# A nanobody against the endoribonuclease YoeB

A methionine sat on one of the helices of YoeB, its flexible, nonpolar side chain flanked by a leucine, an isoleucine and an arginine. It marked one end of a site that ran along the helix to a short strand near the N-terminus. The target, an endoribonuclease from Selenomonas, may be represented here by a single domain.

Target sequence: MKVDNIVFTPESKSDLEYWRSIQAWKTMDRIKALIQDTVQNGYGGIGKPEPLKEKRFQGSWSKRINKEHRLIFRIRNNTLEIVSCRTHYGR

Starting nanobody (VHH): QVQLVETGGGLVQPGGSLRLSCTASGFFYISIKETWYRQAPGKQRELVAVIRFSGGSTNYTDSVRGRFTISRDNTKNMVYLQMNSLKPEDTAVYYCNVNPEGSWGQGTQVTVSS

This is the structural model for those sequences.
């Protein structure tokens, strides 16, 4: 699986802005590392990757940012789509 | 927004060498593919070299293959273009880019003349 492009959904962009606004630099570094690892390793690699089974996440996987938060993503047509990088309450 | 700065250009004699550098910055910069392009006066901008983060693979346009080497220093977020055996037809402004839709920097002038 080869990743040639990354796109961020509006939700994931909002999540990144949230982390920036509270100066959560360690969290942002972890998110960056997970994304870079995913470019290289796809659905494998670090962060305990798991497929998501709910229909609203069809085709998506998660990787652990920390205890509370997950990176949700999917890969289609050589594009890595970042769906979310902050776990919202009530999941 | 990712900001790109190209450096390392100059005037060099045919057969000489130059090393170009590309520095990328931004609050959330992720590198996936870096490309060097060049544009000679009156010509369209053309692809020169590509390096991909995944697998580190490289590719070159035919006219520079074997003479130019693209490389990446992940610890410094730097991309380089080593240019050897330079020819007058290599004269152009050289630009780096980090995605097909990315911003263009000012470029760096390379002039190969005797």
């Amino acid at each position: 699986m080869k990743v040639d492009n990354i796109v961020f959904t509006p939700e994931s962009k909002s999540d990144l802005e949230y982390w920036r606004s509270i100066q959560a630099w360690k969290t942002m570094d972890r998110i960056k590392a997970l994304i870079q690892d995913t470019v290289q390793n796809g659905y494998g690699g670090i962060g305990k990757p798991e497929p998501l089974k709910e229909k609203r996440f069809q085709g998506s996987w998660s990787k652990r940012i920390n205890k509370e938060h997950r990176l949700i993503f999917r890969i289609r047509n050589n594009t890595l789509e970042i769906v979310s990088c902050r776990t919202h309450y009530g999941r | 927004q990712v900001q790109l700065v190209e450096t390392g250009g100059g005037l060099v004699q045919p057969g000489g060498s130059l090393r170009l550098s590309c520095t990328a910055s931004g609050f959330f910069y992720i590198s996936i593919k870096e490309t060097w392009y060049r544009q000679a006066p009156g010509k369209q901008r053309e692809l020169v070299a590509v390096i991909r983060f995944s697998g580190g693979s490289t590719n070159y346009t035919d006219s520079v293959r074997g003479r130019f080497t693209i490389s990446r220093d992940n610890t410094k977020n730097m991309v380089y273009l080593q240019m050897n055996s330079l020819k007058p037809e290599d004269t152009a402004v050289y630009y780096c880019n980090v995605n097909p839709e990315g911003s263009w920097g000012q470029g760096t002038q390379v002039t190969v003349s005797s």

All structures and binding outcomes below came from a prediction model, and none was measured in an assay. Residues are numbered sequentially along each chain, without an antibody numbering scheme.

In the starting model, the binder's CDR1 loop lay along the site. Its Phe27 rested on the target's Arg20 and Met28, and its Phe28 sat among the target's Phe8, Leu16, Met28, Ile31, Lys32 and Ile35. The binder's Ile30 met the target's Lys32 and Ile35, while its Ile32 reached the strand region. From CDR2, Arg52 paired with the target's Asp4, Phe53 lay against the target's Gln36 and Gln40, and Ser54 hydrogen-bonded to the backbone of the target's Val39.

Each candidate was made from, and compared with, the best design so far, called the parent.

## CDR1 along the helix

With S31A in CDR1, predicted affinity rose sharply. The binder's serine had only grazed the target's Gln36, whereas the alanine formed a backbone hydrogen bond to it, and the binder's Ile30 gained contact with the target's Ile6. A methyl side chain cannot hydrogen-bond, so the benefit probably came from how the loop settled. This candidate became the parent.

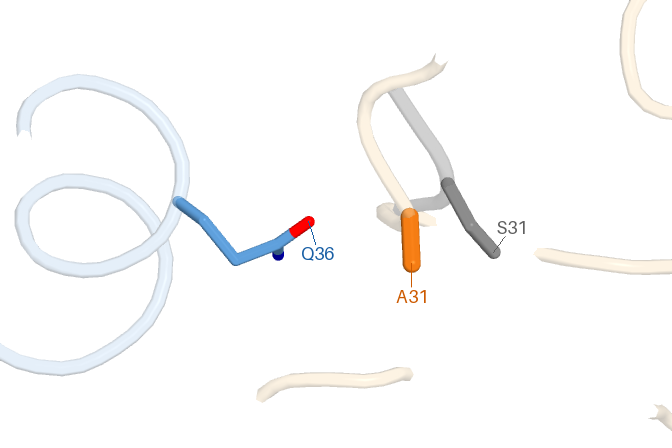
S31A beside the target's Gln36, with the old side chain in gray, the new one in orange and target residues in blue. Each close-up shows one of several predicted models, with close polar atoms joined by dashes; the text counts only contacts that most of the models share.

F27Y/I30T, both in CDR1, gave a far poorer predicted binder. The model could no longer place the nanobody reliably. Both mutations put hydroxyls into contacts made by nonpolar side chains, one against the target's Arg20 and Met28, the other against its Ile6, Lys32 and Ile35. Burying polar groups may have been costly, but the two effects could not be separated.

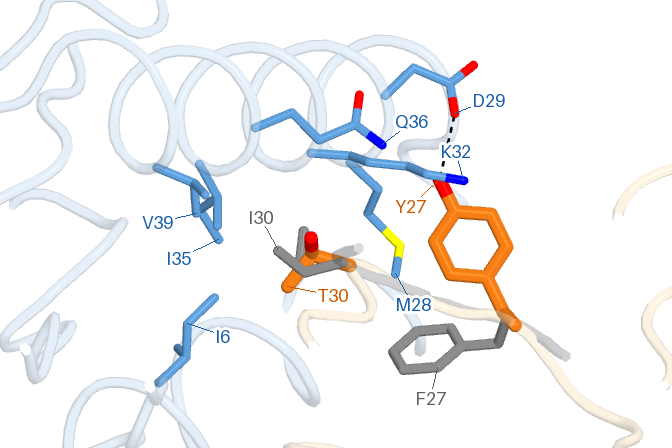
F27Y/I30T with target residues including Ile6, Met28, Lys32 and Ile35.

## The strand and the end of the helix

The predicted effect of Y29F/I32L/F53L, spanning CDR1 and CDR2, was strongly negative. The binder's position 29 lost a faint touch on the target's Gln36. Its Leu32 kept the target's Asn5, Ile6 and Val39 but lost Val3 and Asp4, while its Leu53 added the target's Gln40 to Gln36 and Val39. The pose shifted, and the backbone bond from the binder's Ala31 disappeared. No single mutation could be blamed.

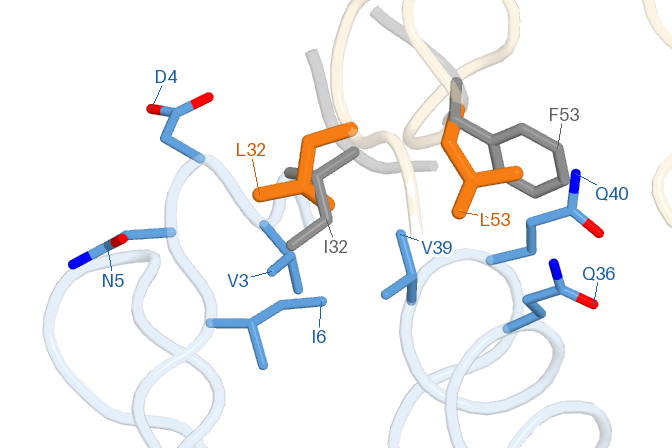
I32L and F53L with the target's Val3 to Ile6, Gln36, Val39 and Gln40.

I32L/F53L/P100D was superior by the score. This time the binder's Leu32 lost only the target's Val3, and its Leu53 both met the target's Gln40 and made a backbone hydrogen bond to it. The binder's Ile30 gained the target's Gln36, although the Ala31 bond and the salt bridge from Arg52 were lost. Position 100, in CDR3, had no lasting target contact as either proline or aspartate. The same leucines had just appeared in an unfavorable combination, so credit belonged to the set, and all three mutations were carried forward.

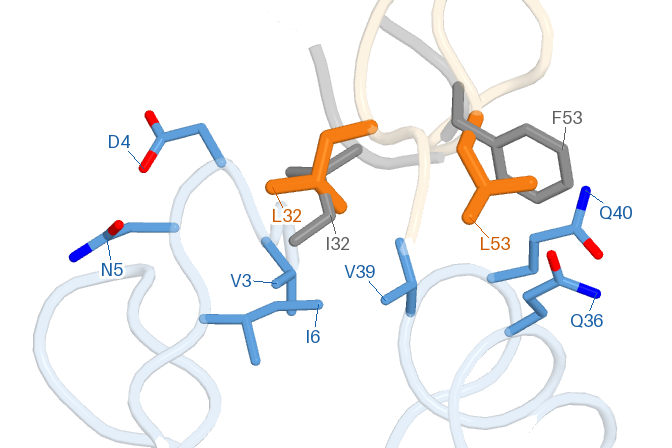
I32L and F53L shown against the target's Val3 to Ile6, Gln36, Val39 and Gln40.

## The hydrophobic patch under CDR1

Predicted affinity fell steeply with F28S/Y29I/I30F, all in CDR1. No dependable pose emerged. Serine removed the ring that had filled the patch around the target's Phe8, Leu16 and Ile31, while phenylalanine added bulk where the binder's Ile30 had met the target's Ile6 and Ile35. Either could have disrupted the fit, as could the loss of the ring at position 29.

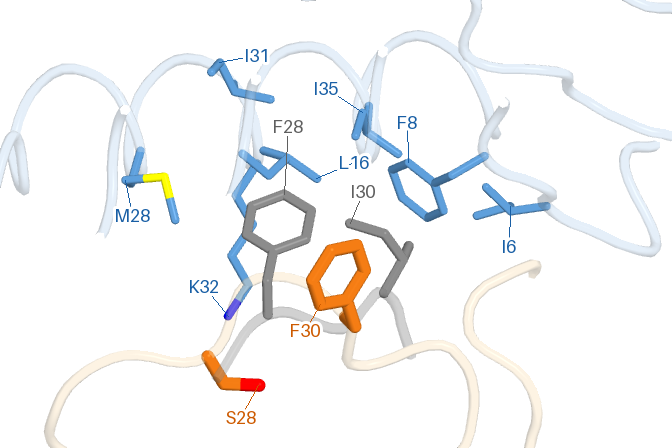
F28S and I30F with target residues including Ile6, Phe8, Leu16, Ile31 and Ile35.

## The margins of the interface

S57E, in CDR2, left the score essentially unchanged. The binder's serine had made no persistent contact, and the glutamate formed a salt bridge with the target's Lys2. An exposed ion pair often gains little because water already solvates both charges, which may have been the case here. The parent was kept.

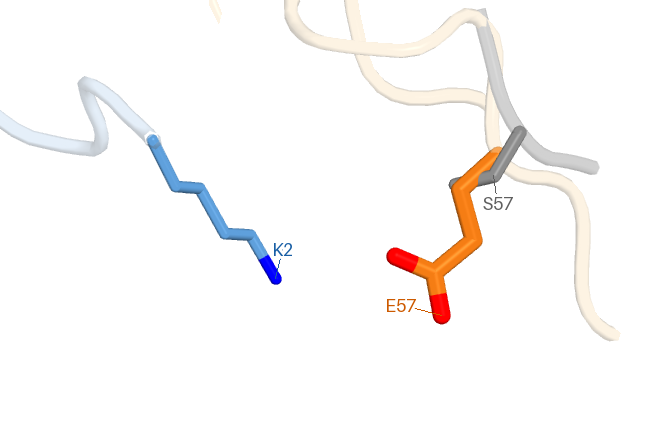
S57E and the target's Lys2.

Y29L, in CDR1, was markedly inferior by the score. The binder's tyrosine had only brushed the target's Lys32, and the leucine made a backbone hydrogen bond to it. The binder's Arg52 regained its salt bridge with the target's Asp4 but also approached the like-charged Lys2. These mixed changes did not readily explain so large a loss.

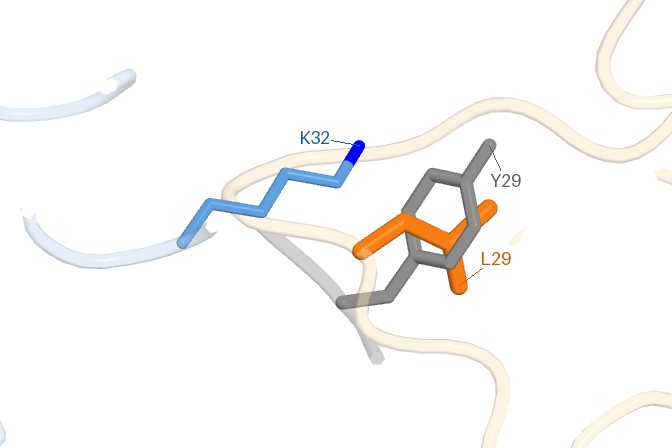
Y29L next to the target's Lys32.

Y29T also produced a poorer predicted binder, though by a smaller margin. Threonine made the same kind of backbone bond to the target's Lys32. Since both a nonpolar and a polar replacement lost ground, the ring may have helped to shape CDR1, a role that target contacts would not reveal.

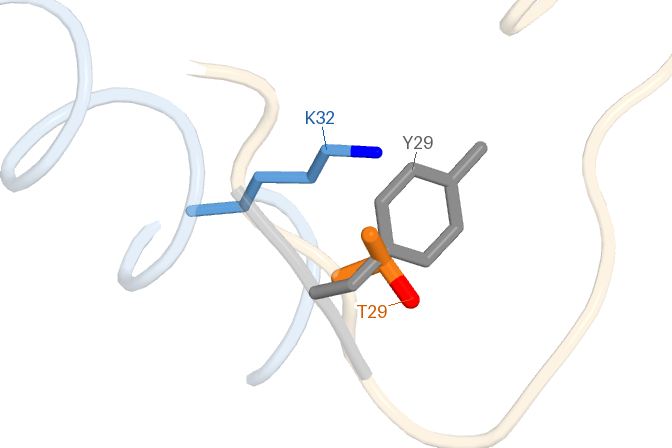
Y29T next to the target's Lys32.

## Around the target's Met28

For F27M/F28I in CDR1, the predicted effect was negative and large. The binder's Met27 preserved contact with the target's Arg20 and Met28. Its Ile28 held the target's Leu16, Met28 and Lys32 but no longer reached Phe8, Ile31 or Ile35. The shorter, branched side chain apparently underfilled the patch, although the methionine could also have contributed.

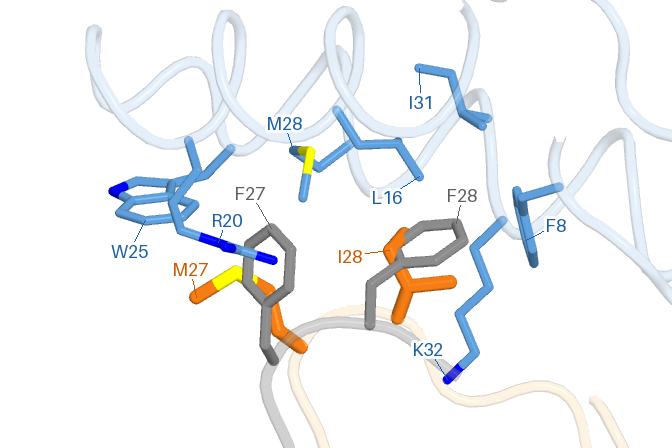
F27M/F28I with target residues including Phe8, Leu16, Arg20, Met28 and Ile31.

F28W scored about level with the parent. The tryptophan kept all of the phenylalanine's contacts and added a hydrogen bond to the backbone of the target's Met28. The patch thus seemed to accept a larger aromatic ring, but the extra bond brought no predicted advantage, and the binder's Phe28 stayed.

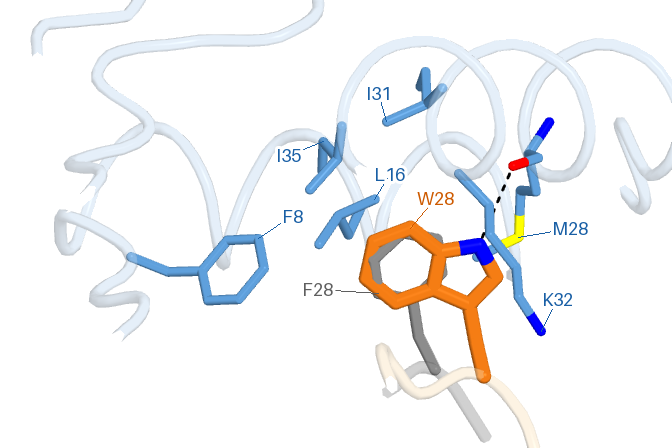
F28W among the target's Phe8, Leu16, Met28, Ile31, Lys32 and Ile35.

## The two ends of the site

F27Y/L53S/S54Y, in CDR1 and CDR2, lowered predicted affinity greatly. The binder's Tyr27 added the target's Trp25, and its Tyr54 turned a glancing contact into packing on the target's Met1 and Lys2, with a hydrogen bond to the Met1 backbone. The Ala31 bond returned too. However, the binder's Ser53 only skimmed the target's Gln36, Val39 and Gln40, and its Phe28, Ile30 and Leu32 lost the target's Ile35, Gln36 and Ile6, respectively. Gains at the edges apparently failed to repay a looser center.

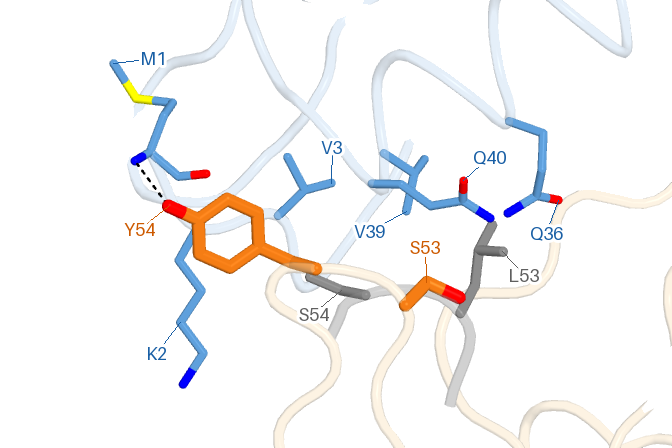
L53S and S54Y with the target's Met1 to Val3, Gln36, Val39 and Gln40.

F27L, in CDR1, was inferior by the score. Leucine still touched the target's Arg20 but lost Met28. A flat ring can lie against both an arginine's guanidinium group and a methionine's sulfur, and the leucine seemed unable to span them.

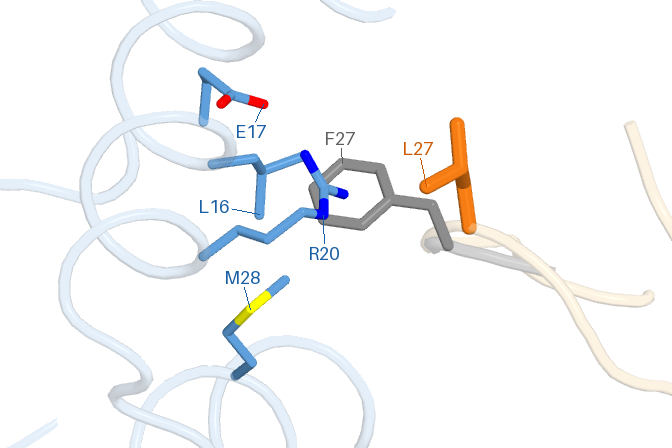
F27L with the target's Leu16, Glu17, Arg20 and Met28.

L53D, in CDR2, made a much poorer predicted binder. Its placement on the target became uncertain. The binder's leucine had covered the target's Val39 between Gln36 and Gln40, none of which offers a positive charge. A carboxylate there would probably have shed water without adequate compensation.

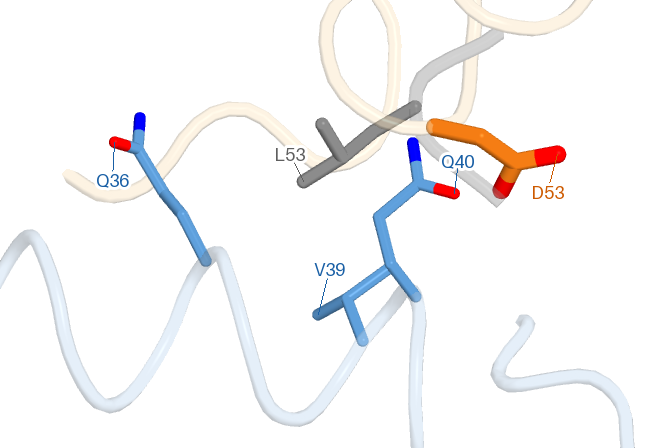
L53D with the target's Gln36, Val39 and Gln40.

The pair F28Y/S54G, one mutation in each loop, had a strongly negative predicted effect. Again the model found no convincing arrangement. Tyrosine brought a hydroxyl to the hydrophobic patch around the target's Phe8 and Ile31, while glycine removed a light touch near the target's N-terminus and may have loosened CDR2. Their contributions remained unresolved.

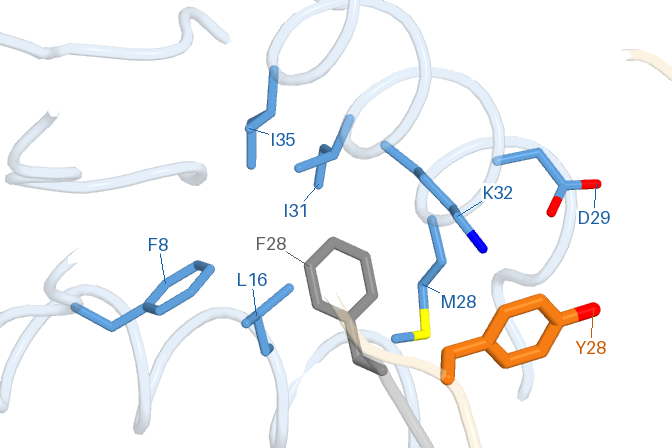
F28Y, laid onto the parent's pose, with target residues including Phe8, Leu16, Met28, Ile31 and Ile35.

Predicted affinity fell with F27L/L32V, both in CDR1. The binder's Leu27 again missed the target's Met28, while its Val32 kept the leucine's contacts with the target's Asp4, Asn5, Ile6 and Val39. The binder's Ala31 and Arg52 recovered their polar bonds and its Ser54 met the target's Lys2, but its Ile30 lost the target's Gln36 and its Leu53 lost Gln36 and Val39. The decline resembled that of F27L alone, suggesting that valine made little net difference.

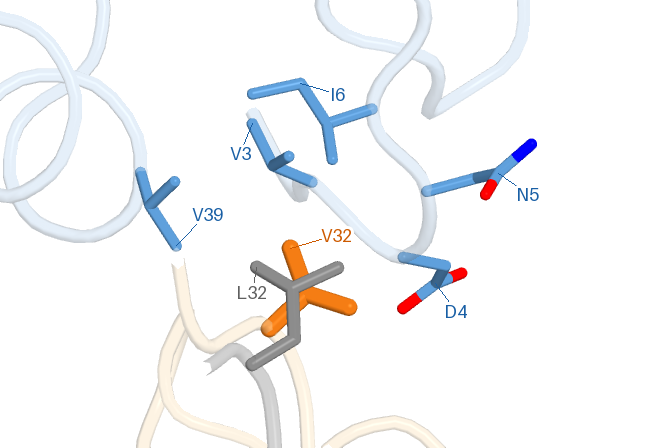
L32V with the target's Val3 to Ile6 and Val39.

## CDR2 and the aromatic residues of CDR1

L53F/S54N, in CDR2, was far inferior by the score. The binder's restored Phe53 met the target's Gln36 and Val39 but gave up Gln40 and the backbone bond to it. Its Asn54 leaned on the target's Val39 and hydrogen-bonded to the backbones of Met1 and Val39, and the Ala31 bond reappeared. Phenylalanine had served in earlier parents, so the lost Gln40 contact was only a possible explanation.

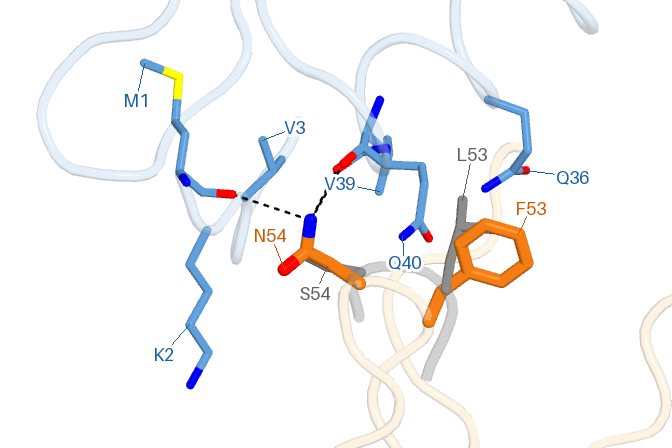
L53F/S54N with the target's Met1 to Val3, Gln36, Val39 and Gln40.

With F28Y/L53T, in CDR1 and CDR2, predicted affinity dropped heavily. The binder's Tyr28 retained only the target's Leu16 and Met28, and its Thr53 only the target's Val39. The binder's Phe27 gained the target's Trp25, its Tyr29 pressed on the target's Lys32, and the Ala31 bond returned. These additions seemed unable to offset thinner packing at both mutated positions.

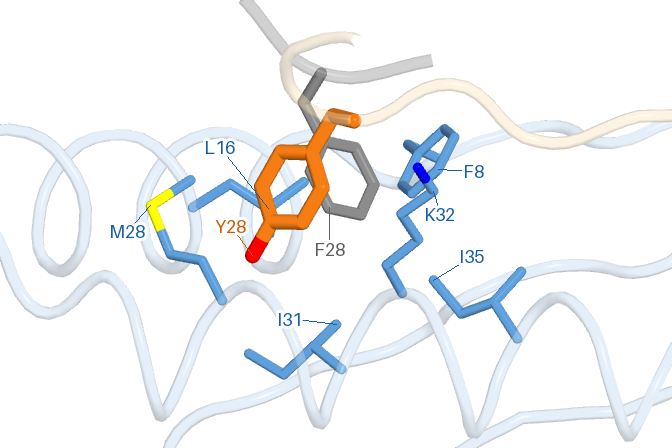
F28Y with the target's Phe8, Leu16, Met28, Ile31, Lys32 and Ile35.

Y29F/S57E, in CDR1 and CDR2, gave a better predicted binder. Like the tyrosine, the binder's Phe29 only brushed the target's Lys32. Its Glu57 formed the salt bridge with the target's Lys2, to which its Arg52 also drew close. S57E alone had been neutral on this parent, so Y29F appeared to matter, alone or in partnership. Yet Y29F had also belonged to an unfavorable triple, and its contacts did not explain the gain. Both mutations were kept.

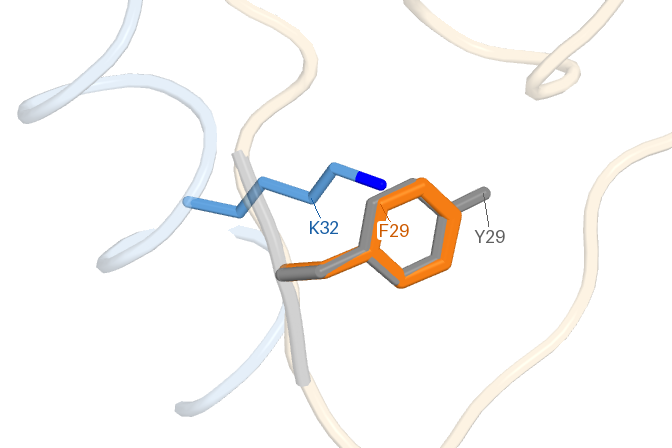
Y29F beside the target's Lys32.

## What the target wanted from a binder

The best design overall carried Y29F/S31A/I32L/F53L/S57E/P100D and was a far better predicted binder than the start. Its interface was modelled with confidence and included a hydrogen bond from the binder's framework Asn77 to the target's Lys32.

Final sequence: QVQLVETGGGLVQPGGSLRLSCTASGFFFIALKETWYRQAPGKQRELVAVIRLSGGETNYTDSVRGRFTISRDNTKNMVYLQMNSLKPEDTAVYYCNVNDEGSWGQGTQVTVSS

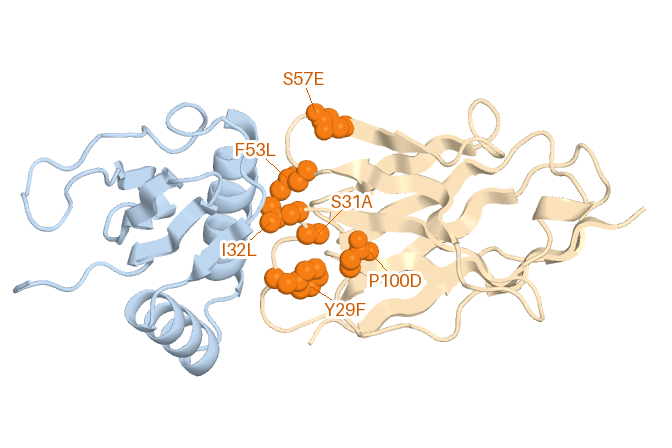
The whole final complex, with the target in pale blue, the binder in pale orange and side chains that differ from the start as orange spheres.

The predictions favored a largely nonpolar binder surface. At its center was a large aromatic residue at position 28, phenylalanine or tryptophan, filling the patch around the target's Phe8, Leu16, Met28, Ile31 and Ile35. Phenylalanine at 27 spanned the target's Arg20 and Met28. Aliphatic residues at 30 and 32 covered the target's Ile6, Ile35 and Val39, and a hydrophobic residue at 53, leucine in the best design, lay across the target's Gln36, Val39 and Gln40. Away from the main packing, the predictions preferred alanine to serine at 31 and an aromatic ring at 29. Glutamate at 57, facing the target's Lys2, was part of a gain only alongside Phe29.

The clearest things to avoid were aspartate at 53, leucine at 27, and leucine or threonine at 29. Serine, isoleucine or tyrosine at 28, tyrosine at 27, and small polar residues at 30 or 53 also looked unfavorable, though they were tried only in combinations. Above all, the predictions favored keeping the hydrophobic packing intact over trading it for extra hydrogen bonds or salt bridges.